# Fitting a minibinder to endoribonuclease YbeY

How can a small protein complement a surface that mixes opposite charges, hydroxyl groups and greasy side chains? This site on endoribonuclease YbeY, from the Patescibacteria group, poses that problem. Its strands carry acidic and nonpolar residues, a loop offers threonine, isoleucine and arginine, and a helical stretch adds lysine alongside valine and leucine.

The target sequence: MSTISISHTIRNPWDTAGFEEIVRHILGPRYSVSIVLIGDTVAKKLNKQYRNKTSPANILTFPLTKNEAEIFLNVAGIKREAHRFGFTPSQHGRFLLIHGCLHLKGHTHGSTMERAEERALKKFAIR

The 64-residue starting minibinder: MVTFEVETPEGIKKASALFYEAGKNIYRLIINIDNEDDDAAIFTLNKEQARALYEQLKKEFGEQ

Backbone model:
């Protein structure tokens, strides 16, 4: 049985209700994911250490094996960005999780990715 | 995750430590200070390294 875990490095993380359903829906029952809610400092260090970039990212997705991955969600960055998408911070967090899962599934940017995001967002992020 | 107080040159601050299995034979230890407002450290351990750390901690507590 695959595992979905949700952890955090920050003391006041967001409500993660529904994150497991999103992962199971997009990636299926045999994909294991560790979701970690982080802040800017951890995001920046991860981005520099593993991607040789200097800015914090709002989401970092690390495939580990064929059916295992790590997803880091930067709560601070998500809060700053949410309004540009017309989302609450919670909705934007779900949107980014959907986006990360679709990339792990093998979707690339483009109309196919956008349609998949729209379907998943209608199901999970707006509700 | 666990939270505890640490002394720093700037005074007492809160630290948080998170340890978890990210995937098969991949463990993360993430320690941050002041809710990531100060600093953070990220360590990646395999199972052997994680077990060695656990055994050292157990020795300090379980043999006293």
């Amino acid at each position: 049985m695959s595992t979905i875990s949700i952890s955090h490095t920050i003391r006041n993380p967001w409500d993660t209700a529904g994150f497991e359903e999103i992962v199971r829906h997009i990636l299926g029952p045999r994909y294991s994911v560790s979701i970690v809610l982080i802040g800017d400092t951890v995001a920046k260090k991860l981005n520099k250490q593993y991607r040789n970039k200097t800015s914090p990212a709002n989401i970092l997705t690390f495939p580990l094996t064929k059916n295992e991955a790590e997803i880091f969600l930067n709560v601070a960055g998500i809060k700053r960005e949410a309004h540009r998408f017309g989302f609450t911070p919670s909705q934007h967090g779900r949107f980014l999780l959907i986006h990360g899962c679709l990339h792990l599934k093998g979707h690339t940017h483009g109309s196919t990715m956008e349609r998949a995001e729209e379907r998943a967002l209608k199901k999970f992020a707006i509700r | 995750m666990v939270t505890f107080e640490v002394e720093t040159p700037e005074g007492i601050k809160k630290a948080s430590a998170l340890f978890y299995e990210a995937g098969k034979n991949i463990y993360r230890l993430i320690i941050n200070i002041d809710n990531e407002d100060d600093d953070a450290a990220i360590f990646t351990l395999n199972k052997e390294q994680a077990r060695a750390l656990y055994e050292q901690l157990k020795k300090e507590f379980g043999e006293q």

All structures and outcomes here come from computation, not measurement. Each trial makes replacements in the parent, meaning the best design so far, and is compared with it. Target residues are always marked as such, and all others belong to the binder.

## E21Q/I30Y

What happens when strand 2 loses a charge and strand 3 gains an aromatic ring? E21Q/I30Y ranks far lower. In the parent, the backbone of E21 hydrogen-bonds to target S34, and I30 rests against target T9. Tyrosine may be too bulky there, but the variant cannot be placed reliably on the target, and neither replacement is tested alone.

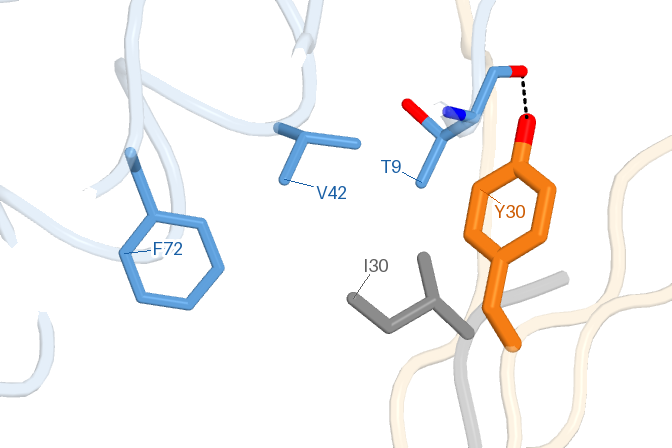
I30Y near target T9, V42 and F72, with the old side chain gray, the new one orange and target residues blue. Each close-up shows one of several predicted models, with close polar atoms joined by dashes; the discussion ignores those that don't recur across predictions.

## L18F/A40Q

Is there room for larger side chains in strand 2 and a loop? L18F/A40Q ranks far lower, with no dependable pose. The parent's L18 touches target S7, while A40 lies against target K45 and hydrogen-bonds to it through the backbone. Extra bulk could disturb either close approach.

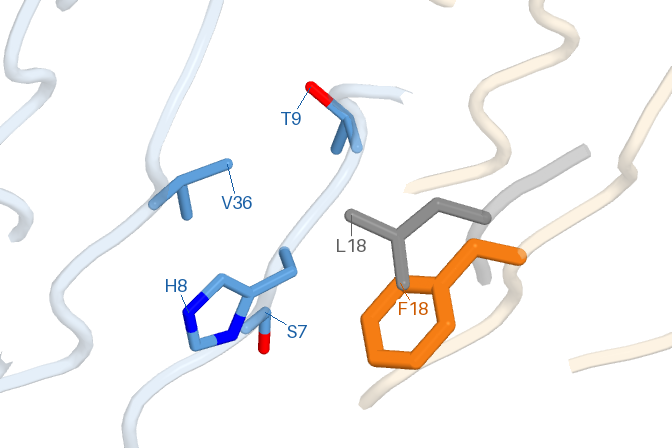
L18F beside target S7, H8, T9 and V36.

## N35D/A40E

Do acids suit these loop positions? With N35D/A40E, the design ranks far lower. N35 originally contacts target I10 and R11, bonding to the latter's backbone, and A40 meets target K45. Acids look like natural partners for these basic residues, yet no convincing complex emerges, which suggests that nearby opposite charges are not enough.

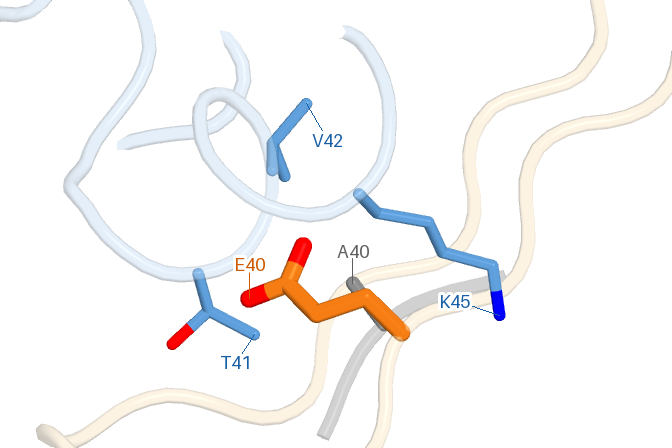
A40E with target T41, V42 and K45.

## K14L/L18M

How does strand 2 fare with one less charge and a flexible methionine? K14L/L18M ranks far lower. K14 only grazes target R11 in the parent, and L18 sits on target S7. The variant's placement is uncertain. Both substitutes for L18 accompany large drops, hinting that leucine's shape matters, although each comes with another replacement.

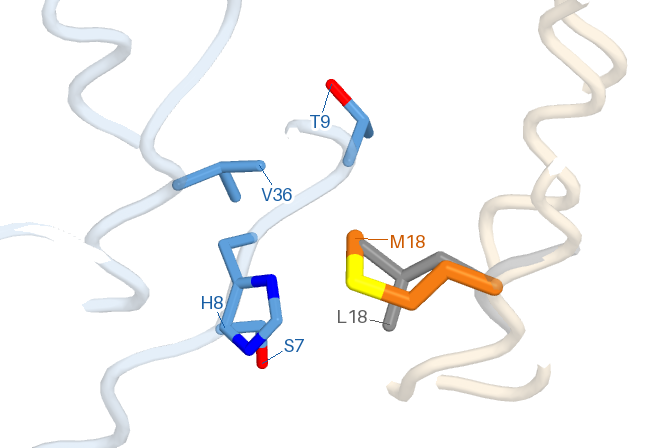
L18M near target S7, H8, T9 and V36.

## M1I/R28L

What do branched, nonpolar residues do at the amino terminus and in strand 3? The M1I/R28L variant ranks far lower and has no trustworthy pose. The parent's M1 lies against target H8, T9 and R11, while R28 forms a salt bridge, a pairing of opposite charges, with target E70. Leucine cannot make that bridge, a plausible reason for the drop.

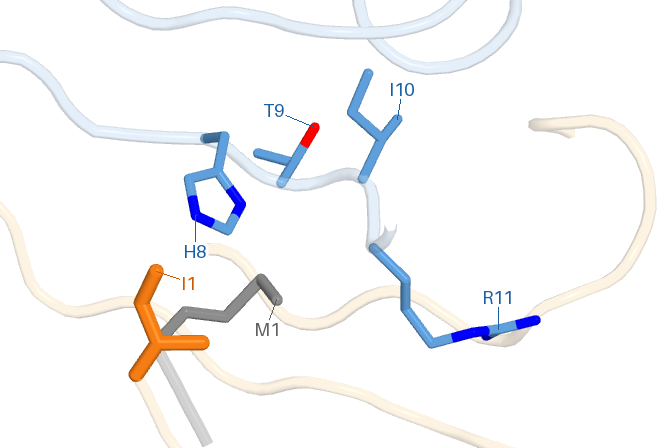
M1I, laid onto the parent's pose, with target H8, T9, I10 and R11.

## A22R/E36S

What if a strand 2 residue grows while a loop residue shrinks? A22R/E36S ranks lower. In the parent, A22 touches target E70, and E36 hydrogen-bonds to target T9 and the backbone of target G39, T41 and V42. Serine is probably too short to span that network, though without a reliable pose arginine's part remains unclear.

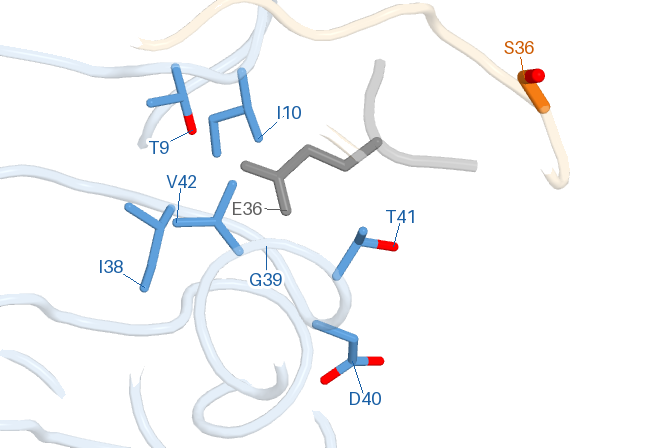
E36S, laid onto the parent's pose, with target T9, I10, G39, T41 and V42.

## G23A/K24R

Do conservative changes matter where strand 2 runs into a loop? G23A/K24R ranks about level with the parent and is not kept. A23 settles against target L64 and E68, which glycine hardly reaches, and R24 preserves the backbone hydrogen bond to target E68. Around target T9 to R11, the binder's K14, S16 and L18 gain contacts while N32 and N35 lose some, so the changes may cancel.

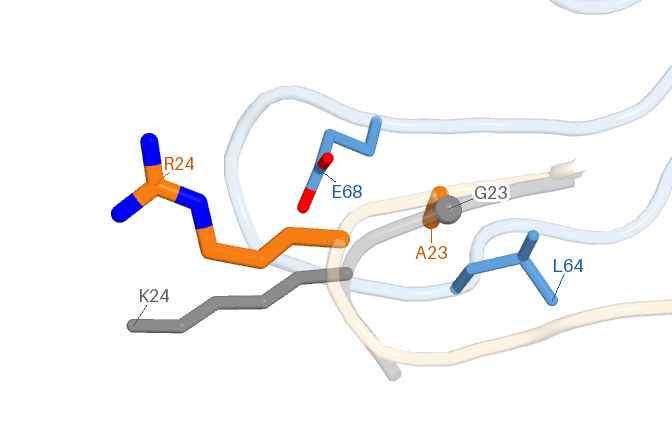
G23A/K24R beside target L64 and E68.

## A22S/N35D

How does a hydroxyl in strand 2 combine with an acid in the loop? A22S/N35D ranks lower. S22 still touches target E70, and D35 trades asparagine's bond to the backbone of target R11 for a salt bridge with that residue. Although K14, S16 and L18 gain contacts, N32 and E36 lose their hydrogen bonds to target T9. The bridge may not repay this rearrangement.

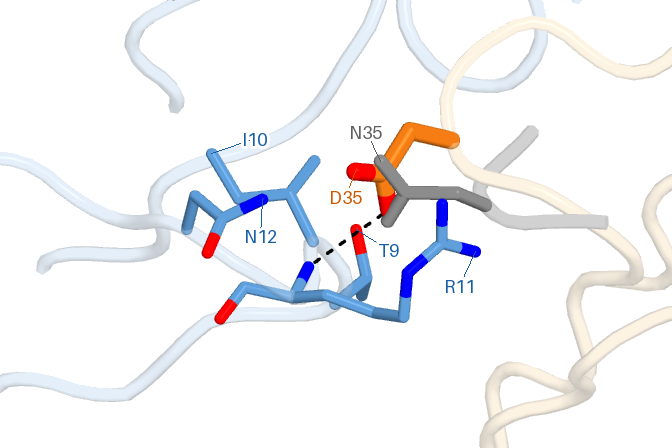
N35D with target T9, I10, R11 and N12.

## K14E/D34Y

What follows from reversing a charge on strand 2 and making a loop residue aromatic? K14E/D34Y ranks higher and becomes the parent. Both old residues merely brush target R11. Now E14 forms a salt bridge with it, while Y34 lies against target I10 and R11 and hydrogen-bonds to the backbone of target T9.

S16 also bonds to that backbone as N32 lets go, and N35 loses contacts. The pair appears to suit arginine's dual character, a charged tip on a hydrocarbon stem, but the credit cannot be divided here.

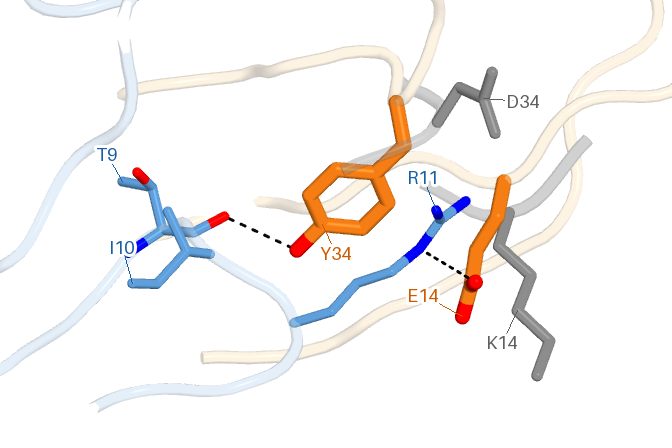
K14E/D34Y around target T9, I10 and R11.

## G23A/N32E

What does a methyl group in strand 2 do alongside an acid in strand 3? The design ranks higher with G23A/N32E, and both are carried forward. A23 again meets target L64 and E68, while I26 loses touch with target L64. E32 rests on target V42, as N32 does in the parent. Since G23A also appears in a level result, the gain may depend on E32 or on the changed parent.

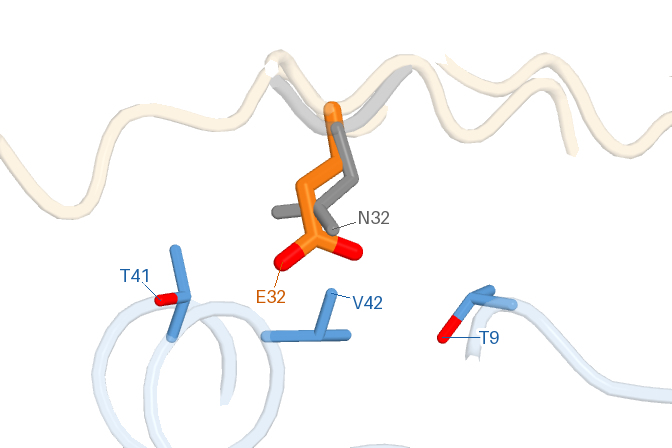
N32E near target T9, T41 and V42.

## R28I/I42K

Can a positive charge move from strand 3 to strand 4? R28I/I42K ranks far lower, leaving no reliable pose. Isoleucine cannot reproduce the salt bridge from R28 to target E70. Lysine, meanwhile, puts a positive charge where I42 nestles against target K45 and L46, risking repulsion and poorer nonpolar packing. Either could explain the fall.

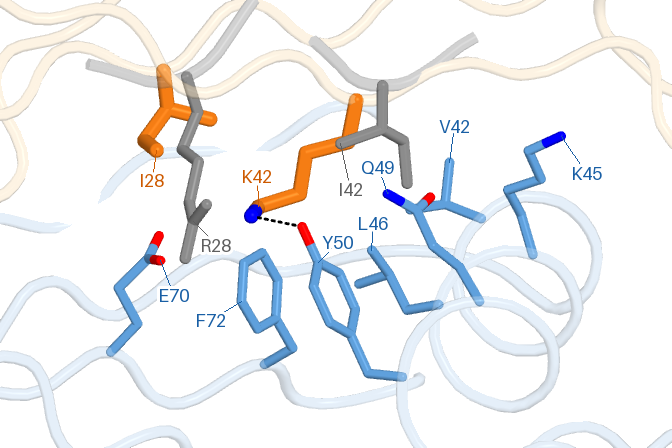
R28I/I42K with target K45, L46, Q49, E70 and F72.

## K24L/E32Q

What comes of removing charges from a loop and strand 3? K24L/E32Q leaves the ranking essentially unchanged, so the parent stays. L24 retains the hydrogen bond to target E68, as expected for a bond made by the backbone. Q32 exchanges contact with target V42 for a bond to the backbone of target T9, while S16 loses its own, perhaps an even trade.

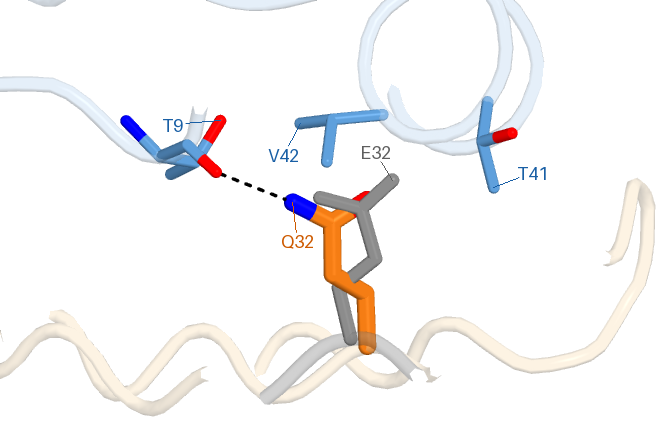
E32Q beside target T9, T41 and V42.

## E21K/D39S

How does the binder respond to losing acids from strand 2 and a loop? E21K/D39S ranks higher and is the new parent. Direct contacts explain little: E21 has no steady partner, K21 only skims target S34, and position 39 hardly reaches target T41 in either form. The benefit may be indirect, since I26 regains target L64, E32 hydrogen-bonds to target T9, and A40 meets target T41.

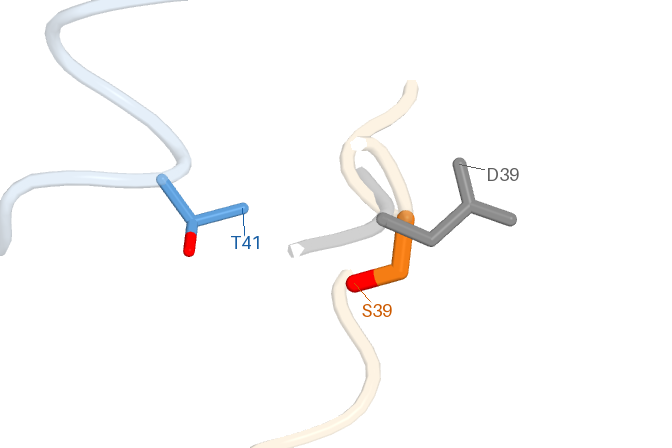
D39S next to target T41.

## M1E/Y34F

What if the first residue turns acidic and the loop tyrosine loses its hydroxyl? M1E/Y34F ranks lower. E1 gains a hydrogen bond to target H8 but lacks methionine's contact with target T9. F34 lies against target I10 and R11 without tyrosine's bond to the backbone of target T9. Either loss at that threonine could be responsible.

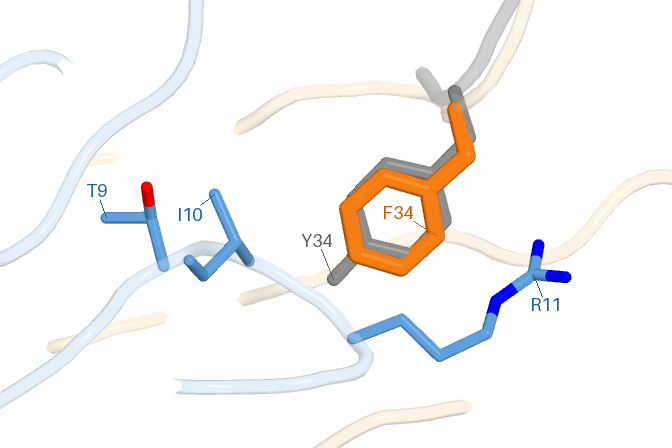
Y34F with target T9, I10 and R11.

## P9D/Y34D

Does aspartate suit loop positions 9 and 34? P9D/Y34D ranks far lower. D34 forms a salt bridge with target R11, and other binder residues gather against that arginine, but tyrosine's bond to the backbone of target T9 is gone. Losing the ring and its bond is a likely cost. Binder position 9 has no steady contact before or after, although removing proline could affect the fold.

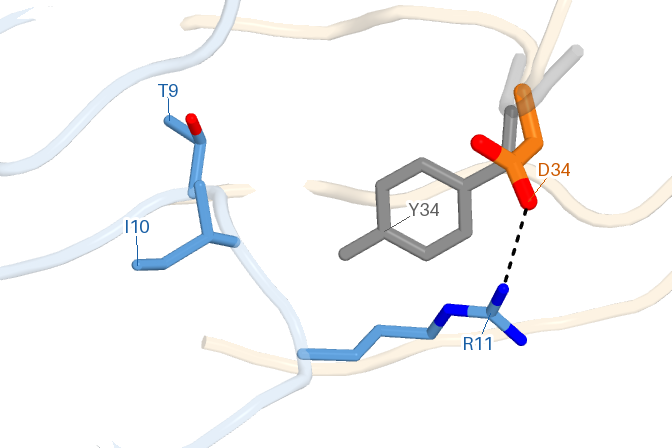
Y34D near target T9, I10 and R11.

## S16N/Y34W

What about an amide in strand 2 and a larger ring in the loop? S16N/Y34W ranks on a par with the parent and is not adopted. Both new residues keep their predecessors' hydrogen bonds to the backbone of target T9 and add packing there, with W34 also covering target I10 and R11. Possibly offsetting this, Y20 loses packing against target E70, and I30 against target T9.

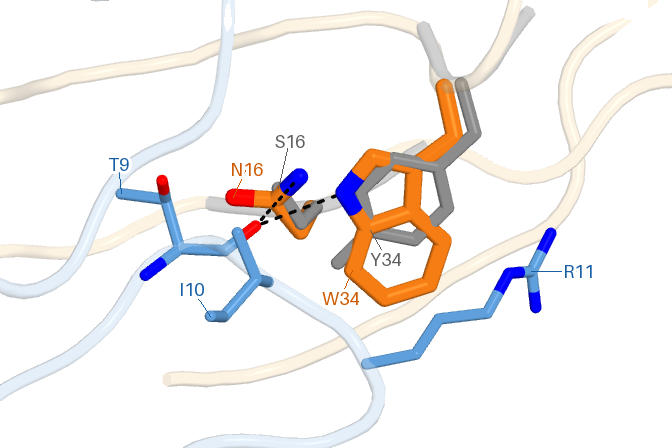
S16N/Y34W beside target T9, I10 and R11.

## K14E/E21K/G23A/N32E/D34Y/D39S together

The best design overall combines K14E/D34Y, G23A/N32E and E21K/D39S. It ranks far higher than the start, and its interface is predicted with confidence.

Its sequence: MVTFEVETPEGIKEASALFYKAAKNIYRLIIEIYNEDDSAAIFTLNKEQARALYEQLKKEFGEQ

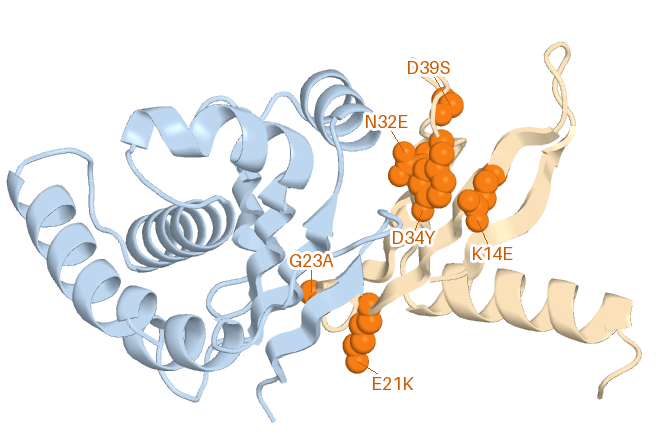
The whole final complex, with the target pale blue, the binder pale orange and side chains that differ from the start as orange spheres.

So what does this target want? At the target's loop, the predictions favor an acid at binder position 14 to pair with target R11, and hydrogen-bond donors at 16 and 34 for the backbone of target T9. A ring that can donate such a bond, tyrosine or tryptophan, appears to suit position 34. M1, L18 and I30 supply nonpolar packing around target T9, and E32 adds a hydrogen bond.

Along the target's strands, the favored design places R28 and Y20 against target E70, keeps small side chains at 22 and 23, and reaches target E68 through the backbone of position 24, where the side chain seems freer to vary. At the helical stretch, it uses small A40 and nonpolar I42 against target K45 and its neighbors, with T44 bonding to target Y50.

Because replacements come in pairs, individual preferences remain inferences. With that caution, the predictions favor keeping R28, L18 and I30, avoiding longer polar side chains at 40 and a positive charge at 42, and not giving up a hydrogen bond to the target's backbone merely to gain another salt bridge.